# A nanobody against 6-carboxy-5,6,7,8-tetrahydropterin synthase

An arginine stands between two cysteines on a helix of 6-carboxy-5,6,7,8-tetrahydropterin synthase, from a bacterium of the Terrabacteria group. That helix, a second helix and a nearby loop form most of the site considered here. All structures and binding outcomes below come from computation, with no experimental measurement behind them.

Target sequence: MSRYRLTVRRHFSAAHHLRNYDGKCAHLHGHNYKIEITVTGDELDDCGMLMDFGQLKQICDQVLDQYDHAYLNDLPEFVNINATSENIAACIFRQIACALPDDGVHLDQVKLYETDDSAVTYRED

Starting nanobody: QVQLVESGGGLVQAGDSLTLSCAASGRTDDIYIRGWFRQHPGKEREFVASINWFIDIAYYADSVKGRFTISRDDVKNMVYLQMNSLKPEDTAVYYCAALVLIPTETGVYKEWYWGQGTQVTVSS

Here is the predicted structure of the unmutated complex.
């Protein structure tokens, strides 16, 4: 149980279609995704921060830039699975987790809004 | 660095089965996707099957769907390709592949790693 949780909010726009699906999402369409990224930890640095928000935003933006203005079906992680919001959130989570510095900061969750009213939260334990 | 080593290839008759194995070593904690590709003589490498390693979903090329099964063993750090009902058109060099996440100071990038390949020959 960590003392601090830091959250940044980002967005990206992307297009996709779902394979092996009979609904409206089987056709090419786009979304303006909003995403919340939350990191946790117990120990502050010499400046009293768990992690600099600018650094966290930079890491998130580097990962999300691959998705922004992209046709998701062409990304290597989606050439072989559907780019559902669940799968997108999980794939973004893993990439951000890999990119975080190894200094007591851990990725807690990713919350991906497909619309303002519909979101998926992905966590790993 | 990730190293991938395939095994299990060989010469078989049409209708036979084979199991390919791929061992991964090195920095394997950051493997994102593992899979199999194949290369027919004189052609480009083509996708066969893959597993997204952390969400555990498998996907197959249409030409092998229903006949081939990809599976994993996390303890042994292995991925397998069970190939059933083999056809002469399955004859190819089969490559194990891994998409690996490589951290940088400001983010991460994705890089494919490949095994050396194992020959599968299916005679009619």
């Amino acid at each position: 149980m960590s003392r601090y949780r830091l959250t940044v909010r980002r967005h990206f726009s992307a297009a996709h279609h779902l394979r092996n699906y009979d609904g409206k999402c089987a056709h090419l369409h786009g979304h303006n995704y909003k995403i919340e990224i939350t990191v946790t930890g117990d120990e502050l640095d010499d400046c009293g921060m768990l992690m600099d928000f600018g650094q966290l935003k930079q890491i998130c933006d580097q990962v999300l830039d691959q998705y922004d203005h992209a046709y998701l079906n062409d990304l290597p992680e989606f050439v072989n699975i559907n780019a559902t919001s669940e799968n997108i959130a999980a794939c973004i989570f893993r990439q951000i987790a890999c990119a975080l510095p190894d200094d007591g900061v851990h990725l807690d969750q990713v919350k991906l809004y497909e619309t303002d009213d519909s979101a998926v939260t992905y966590r790993e334990d | 660095q990730v190293q991938l080593v395939e095994s299990g290839g060989g010469l078989v008759q049409a209708g036979d089965s084979l199991t390919l194995s791929c061992a991964a070593s090195g920095r394997t904690d950051d493997i994102y996707i593992r899979g199999w590709f194949r290369q027919h003589p004189g052609k480009e490498r083509e996708f066969v099957a893959s597993i997204n390693w952390f969400i555990d979903i498998a996907y197959y090329a249409d030409s092998v769907k229903g006949r081939f099964t990809i599976s994993r063993d996390d303890v042994k750090n292995m991925v397998y390709l069970q190939m059933n009902s083999l056809k002469p058109e399955d004859t190819a060099v089969y490559y194990c592949a891994a998409l690996v996440l490589i951290p940088t100071e400001t983010g991460v990038y994705k890089e494919w790693y490949w095994g050396q390949g194992t020959q599968v020959t299916v005679s009619s």

Numbering runs sequentially along each chain rather than following an antibody scheme. Every mutation is in the nanobody, and each variant is compared with the parent sequence, the best design up to that point.

## Y32→L

In CDR1, Y32 lies against the target's E77, C91 and R94 and hydrogen-bonds to Q95 and the C91 backbone. With leucine, predicted affinity is higher, and this variant becomes the parent sequence.

L32 keeps only the C91 and R94 contacts, while the nanobody's K110 gains one with target P76. A compact nonpolar group may fit here well enough to outweigh the lost hydrogen bonds.

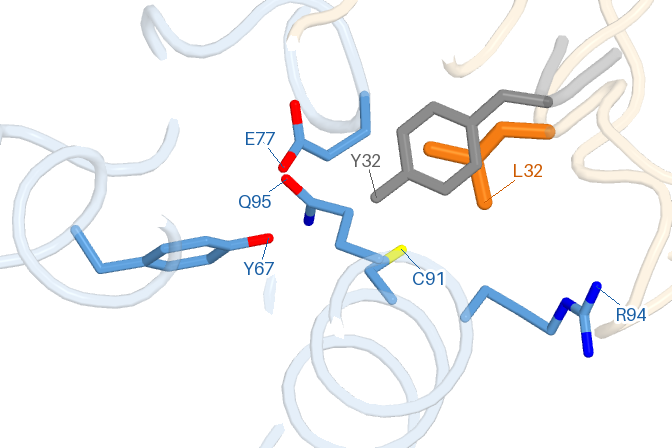
Y32→L beside target E77, C91, R94 and Q95, with the old side chain gray, the new one orange and target residues blue. Throughout, dashed lines are the polar contacts of just the one model drawn; some don't hold up in repeat predictions, and the text doesn't count them.

## L101→I/P103→V/G107→K

In CDR3, L101 rests on the target's R94, Q95 and C98, P103 meets C98, and G107 grazes Q62 and A99. Predicted affinity is higher again, so all three mutations enter the parent sequence.

I101 keeps the same partners, V103 adds target A99, and K107 only brushes Q62. Nearby, the nanobody's V108 trades target C98 for packing against Q62 and V63, and E105 replaces it as a backbone hydrogen-bond partner of Q62. The loop may sit better across the helices, though no single mutation can be credited.

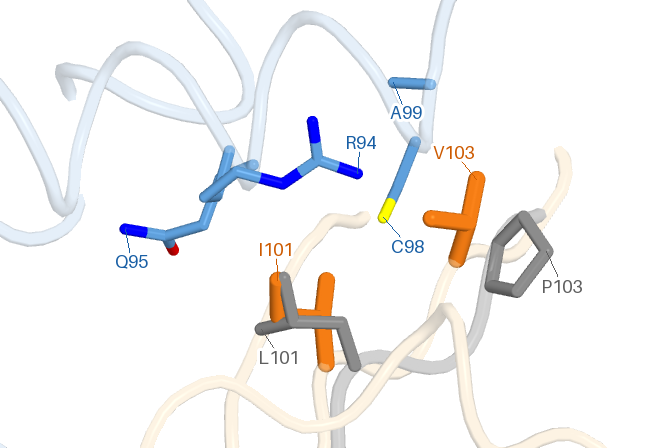
L101→I/P103→V with target R94, Q95, C98 and A99.

## F54→L/Y59→I

These CDR2 aromatics contact the target, F54 at R94 and Y59 at I81. The variant's predicted affinity is far lower, and no reliable binding mode emerges. Flat rings may cover these partners better than branched chains do, but either mutation could be responsible.

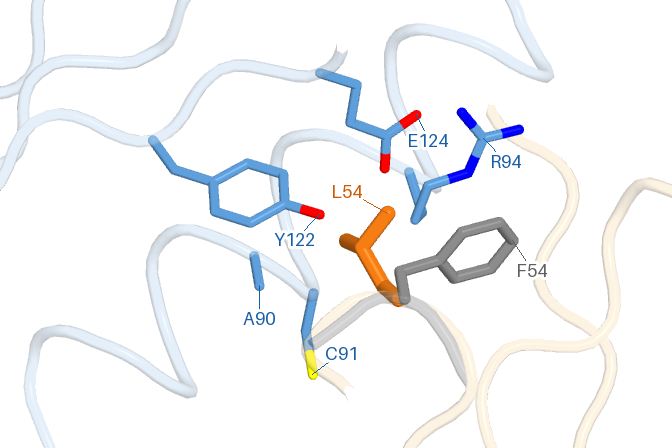
F54→L overlaid on the parent's pose, near target C91, R94 and Y122.

## D30→S/K110→Y

D30 in CDR1 only skims target C98. K110 in CDR3 forms a salt bridge with target E77, hydrogen-bonds to Q66 and touches P76 and Q95. Predicted affinity is essentially unchanged, and the parent sequence stays.

S30 makes no lasting contact. Y110 lies against target E77, C91 and Q95 and hydrogen-bonds to the C91 backbone, while the nanobody's V108 and W112 gain backbone bonds and I33 loses its contact. The new interactions may offset the missing salt bridge.

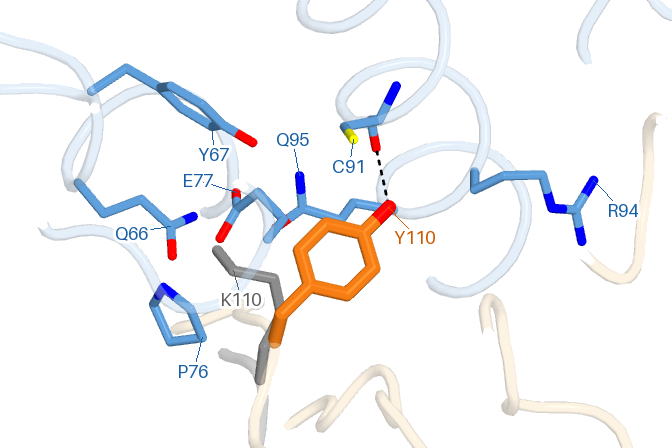
K110→Y among target Q66, P76, E77, C91 and Q95.

## I101→D

I101 covers the target's R94, Q95 and C98. Aspartate leaves predicted affinity far lower, with no dependable placement of the nanobody. Although an arginine is close by, burying a carboxylate here probably costs more than a charge pair could repay.

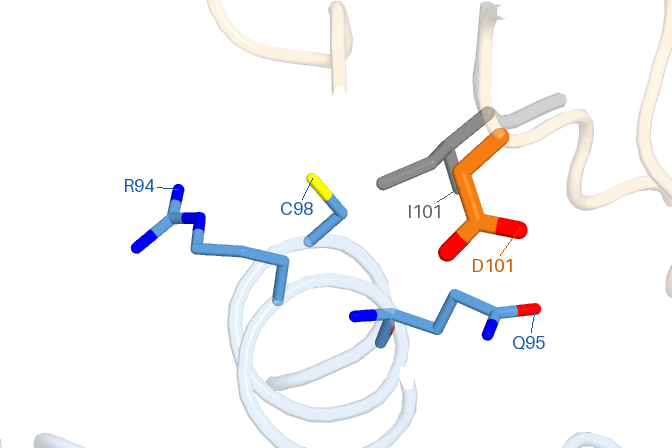
I101→D overlaid on the parent's pose, with target R94, Q95 and C98.

## I55→L

I55 in CDR2 sits against target N87 and A90. Its isomer gives about the same predicted affinity and is not retained. L55 keeps both partners and adds target Y122, suggesting that either branching pattern fits.

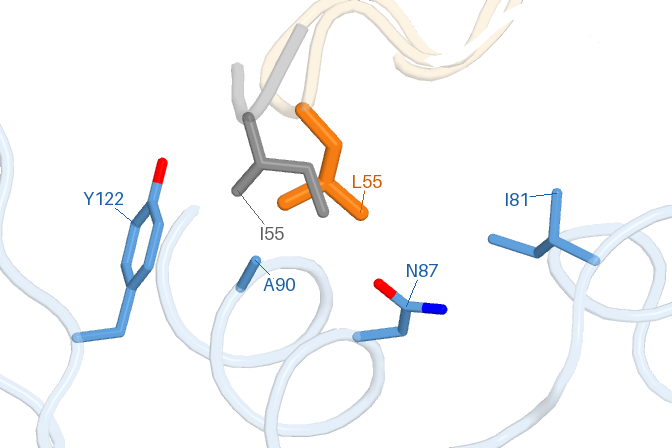
I55→L near target N87, A90 and Y122.

## L99→Y

The nanobody's L99, in CDR3, nestles against P76 and E77 of the target loop. Predicted affinity is far lower with tyrosine, and the complex cannot be modelled with confidence. The long, rigid ring may be too large for the space.

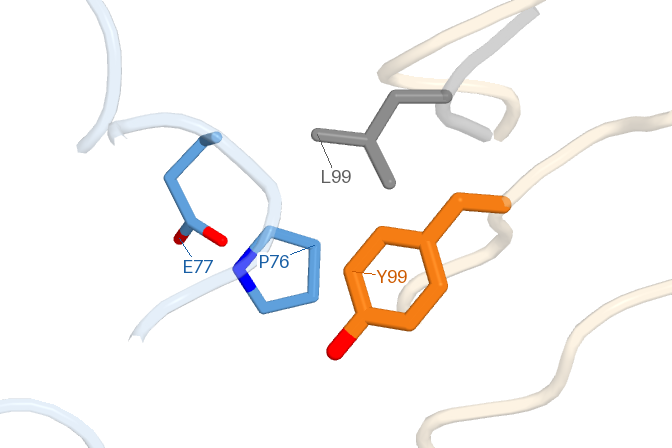
L99→Y with target P76 and E77.

## T106→N/V108→Y

T106 makes slight contact with target Q62, while V108 leans on Q62 and V63 and hydrogen-bonds through its backbone to Q66. Together the mutations give far lower predicted affinity and no settled complex. Crowding by Y108 is plausible, but the effect of N106 cannot be separated from it.

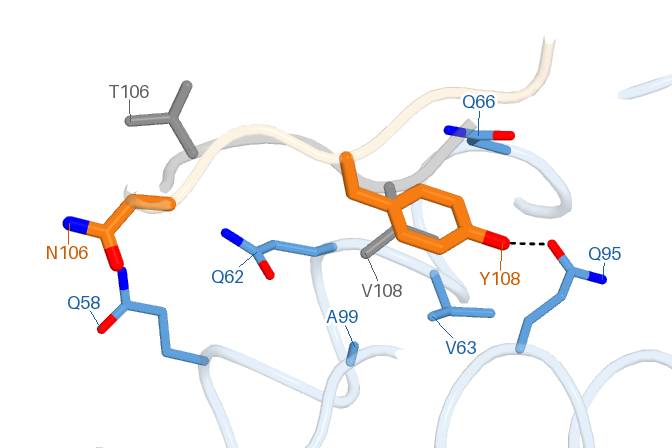
T106→N/V108→Y near target Q62, V63 and Q66.

## K110→T

K110 reaches target Q66, P76 and Q95 and pairs with the charge of E77. Threonine leaves predicted affinity about level, so the parent keeps its lysine.

T110 makes only a hydrogen bond to target E77. Together with the tyrosine variant, this suggests that the salt bridge is dispensable, perhaps because water competes for both charges.

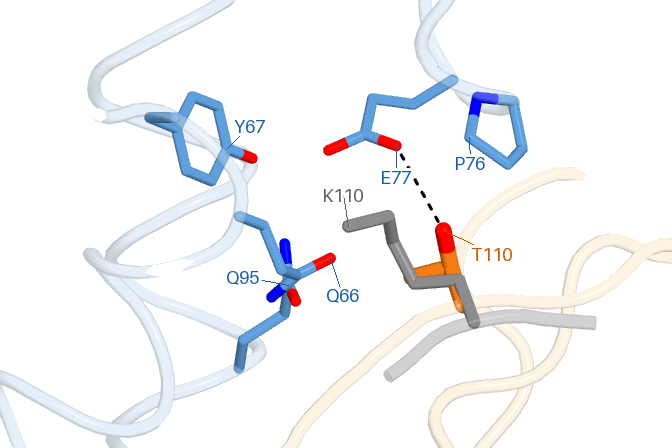
K110→T with target Q66, P76, E77 and Q95.

## I101→P

Proline replaces the isoleucine spanning target R94, Q95 and C98. Predicted affinity is lower.

P101 retains Q95 and C98 but loses R94. The nanobody's D30 gains a salt bridge to that arginine and a contact with C98, and L32 reaches Q95. These gains apparently cannot make up for reduced nonpolar coverage or a more constrained backbone.

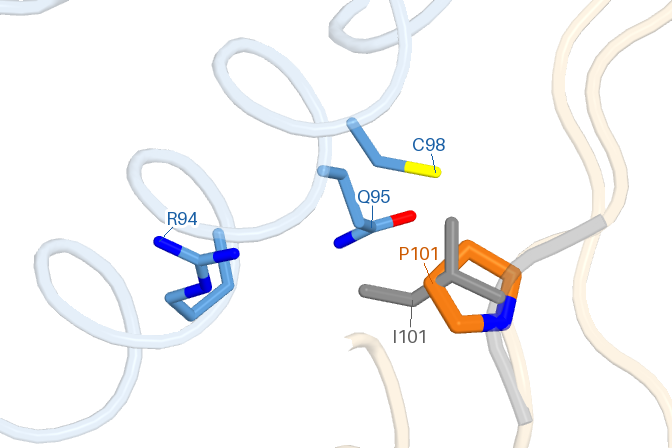
I101→P against target R94, Q95 and C98.

## L99→N

Here the leucine touching target P76 and E77 gives way to a polar residue of similar size. The result is lower predicted affinity.

N99 holds only P76, and the nanobody's L32 loses target R94. An amide is probably a poorer partner than leucine for the proline ring and the carbon stem of the glutamate.

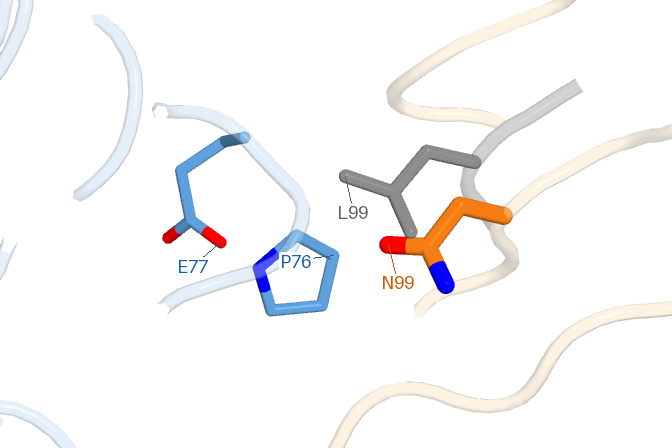
L99→N beside target P76 and E77.

## L32→P/L99→N/E105→K

In the parent, L32 contacts target C91 and R94, L99 contacts P76 and E77, and the E105 backbone bonds to Q62. Predicted affinity is far lower, with no trustworthy docking arrangement. Asparagine alone does less damage, so a proline in CDR1, the charge reversal or both likely add to the loss.

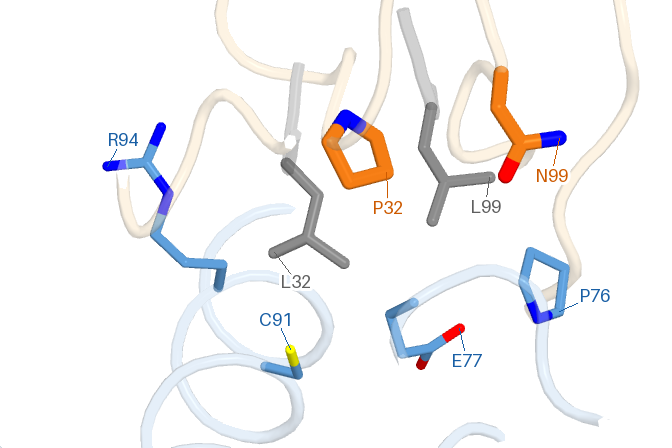
L32→P/L99→N with target P76, E77, C91 and R94.

## L99→F

Phenylalanine keeps the nonpolar character of the leucine lying against target P76 and E77. Its predicted affinity is far lower, and the binding orientation is uncertain. Since tyrosine behaves alike, the ring's bulk is a likelier cause than the hydroxyl.

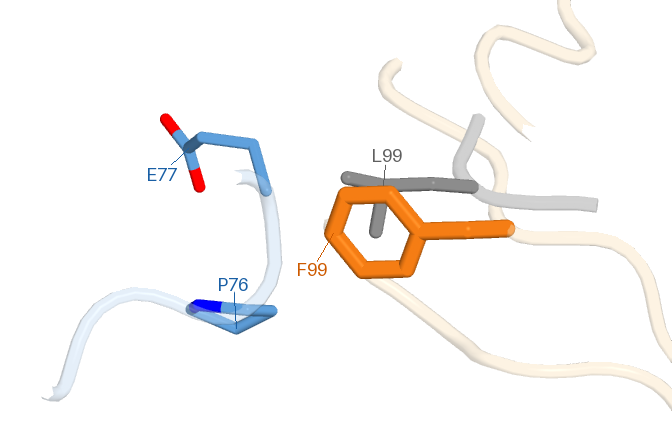
L99→F next to target P76 and E77.

## L32→I/F54→W/V108→L

L32 meets target C91 and R94, F54 meets R94, and V108 lies at Q62, V63 and Q66. Although each mutation is conservative, predicted affinity is far lower.

I32 hardly reaches C91, while W54 keeps R94 and adds target E124. L108 touches V63 and Q95 but gives up Q62 and Q66, and the nanobody's E105 loses its backbone bond. Small changes of shape may unseat CDR1 and CDR3, though each mutation's share is unknown.

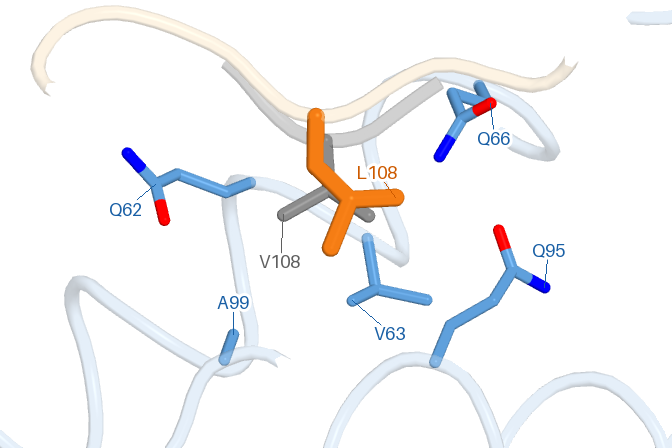
V108→L among target Q62, V63, Q66 and Q95.

## Y59→W/V108→S/K110→H

Y59 contacts target I81, V108 sits against the helix bearing V63, and K110 pairs with E77. This combination has far lower predicted affinity and yields no convincing complex. Position 110 tolerates other residues, so suspicion falls more on the larger ring at 59 or the loss of nonpolar surface at 108, without clearing histidine.

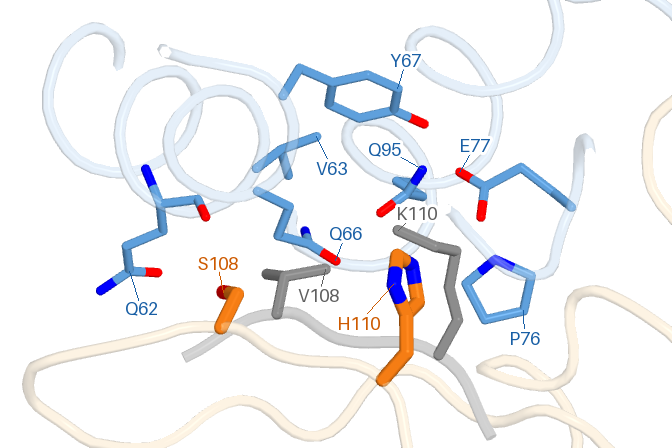
V108→S/K110→H near target V63, Q66 and E77.

## I33→F/I101→T

I33 in CDR1 touches target E77, and I101 lies over R94, Q95 and C98. Predicted affinity is lower for the pair.

The nanobody adopts a different pose, with F33 against target P76 and T101 only grazing D65. Added bulk at 33 or added polarity at 101 could each disfavor the original arrangement.

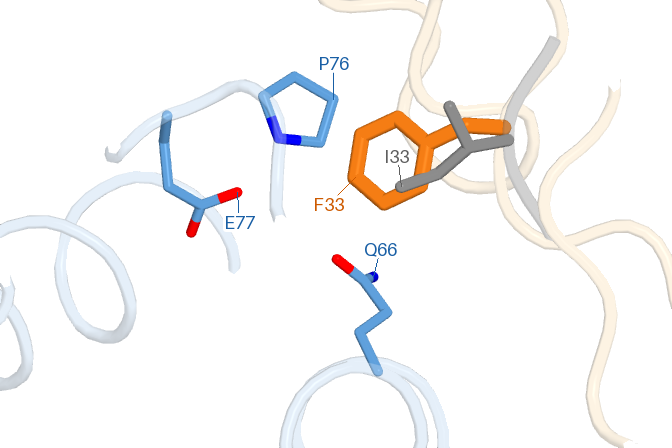
I33→F with target Q66, P76 and E77, the parent overlaid on the new pose.

## I101→M/K107→V/Y109→M

Beside I101's contacts with target R94, Q95 and C98, those of K107 with Q62 and Y109 with Q66 are marginal. Predicted affinity is far lower, and no pose can be assigned reliably. Flexible methionine may fill position 101 poorly, or the other mutations may alter the shape of CDR3.

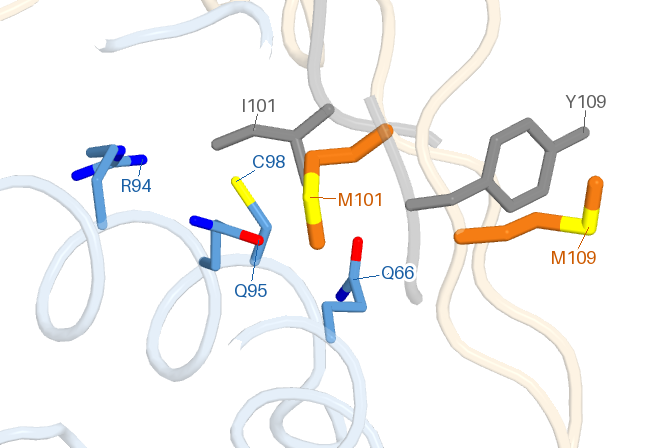
I101→M/Y109→M with target Q66, R94, Q95 and C98.

## D30→N/A58→T

D30 is only just within reach of target C98, and the nanobody's A58, in CDR2, has no consistent partner. Predicted affinity is higher, and both mutations are kept.

N30 still only skims C98, and T58 makes no regular contact. The contacts do not explain the gain.

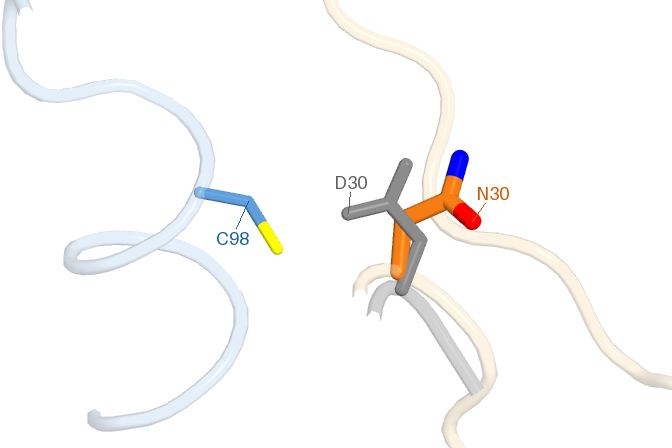
D30→N near target C98.

## The resulting design

The best design carries D30→N/Y32→L/A58→T/L101→I/P103→V/G107→K. Its predicted affinity is far higher than that of the starting nanobody, and its interface is modelled with confidence.

Final nanobody: QVQLVESGGGLVQAGDSLTLSCAASGRTDNILIRGWFRQHPGKEREFVASINWFIDITYYADSVKGRFTISRDDVKNMVYLQMNSLKPEDTAVYYCAALVIIVTETKVYKEWYWGQGTQVTVSS

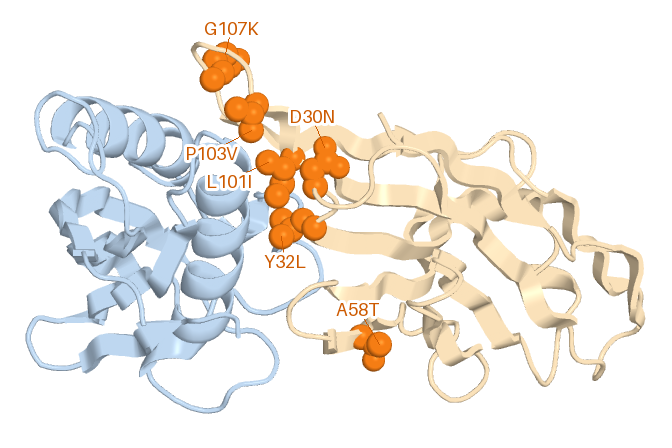
The final complex, with the target pale blue, the nanobody pale orange and side chains that differ from the start as orange spheres.

## What the target asks of a binder

The predictions favor compact aliphatic side chains along the target helix from C91 to A99, supplied here by L32, I101 and V103. On the target loop at P76 and E77, they favor leucine at nanobody position 99. The nanobody's F54, Y59 and V108, facing target R94, I81 and V63 respectively, appear worth keeping, as do the CDR3 backbone bonds to target Q62 and Q66, although this evidence comes from combined mutations.

Nanobody position 55 accepts leucine or isoleucine, and position 110 needs no positive charge, with threonine or tyrosine predicted to serve about as well. The clearest things to avoid are aromatic rings at 99 and aspartate at 101, followed by asparagine at 99 and proline at 101. Overall, the predictions favor well-fitted nonpolar packing over additional charge pairs.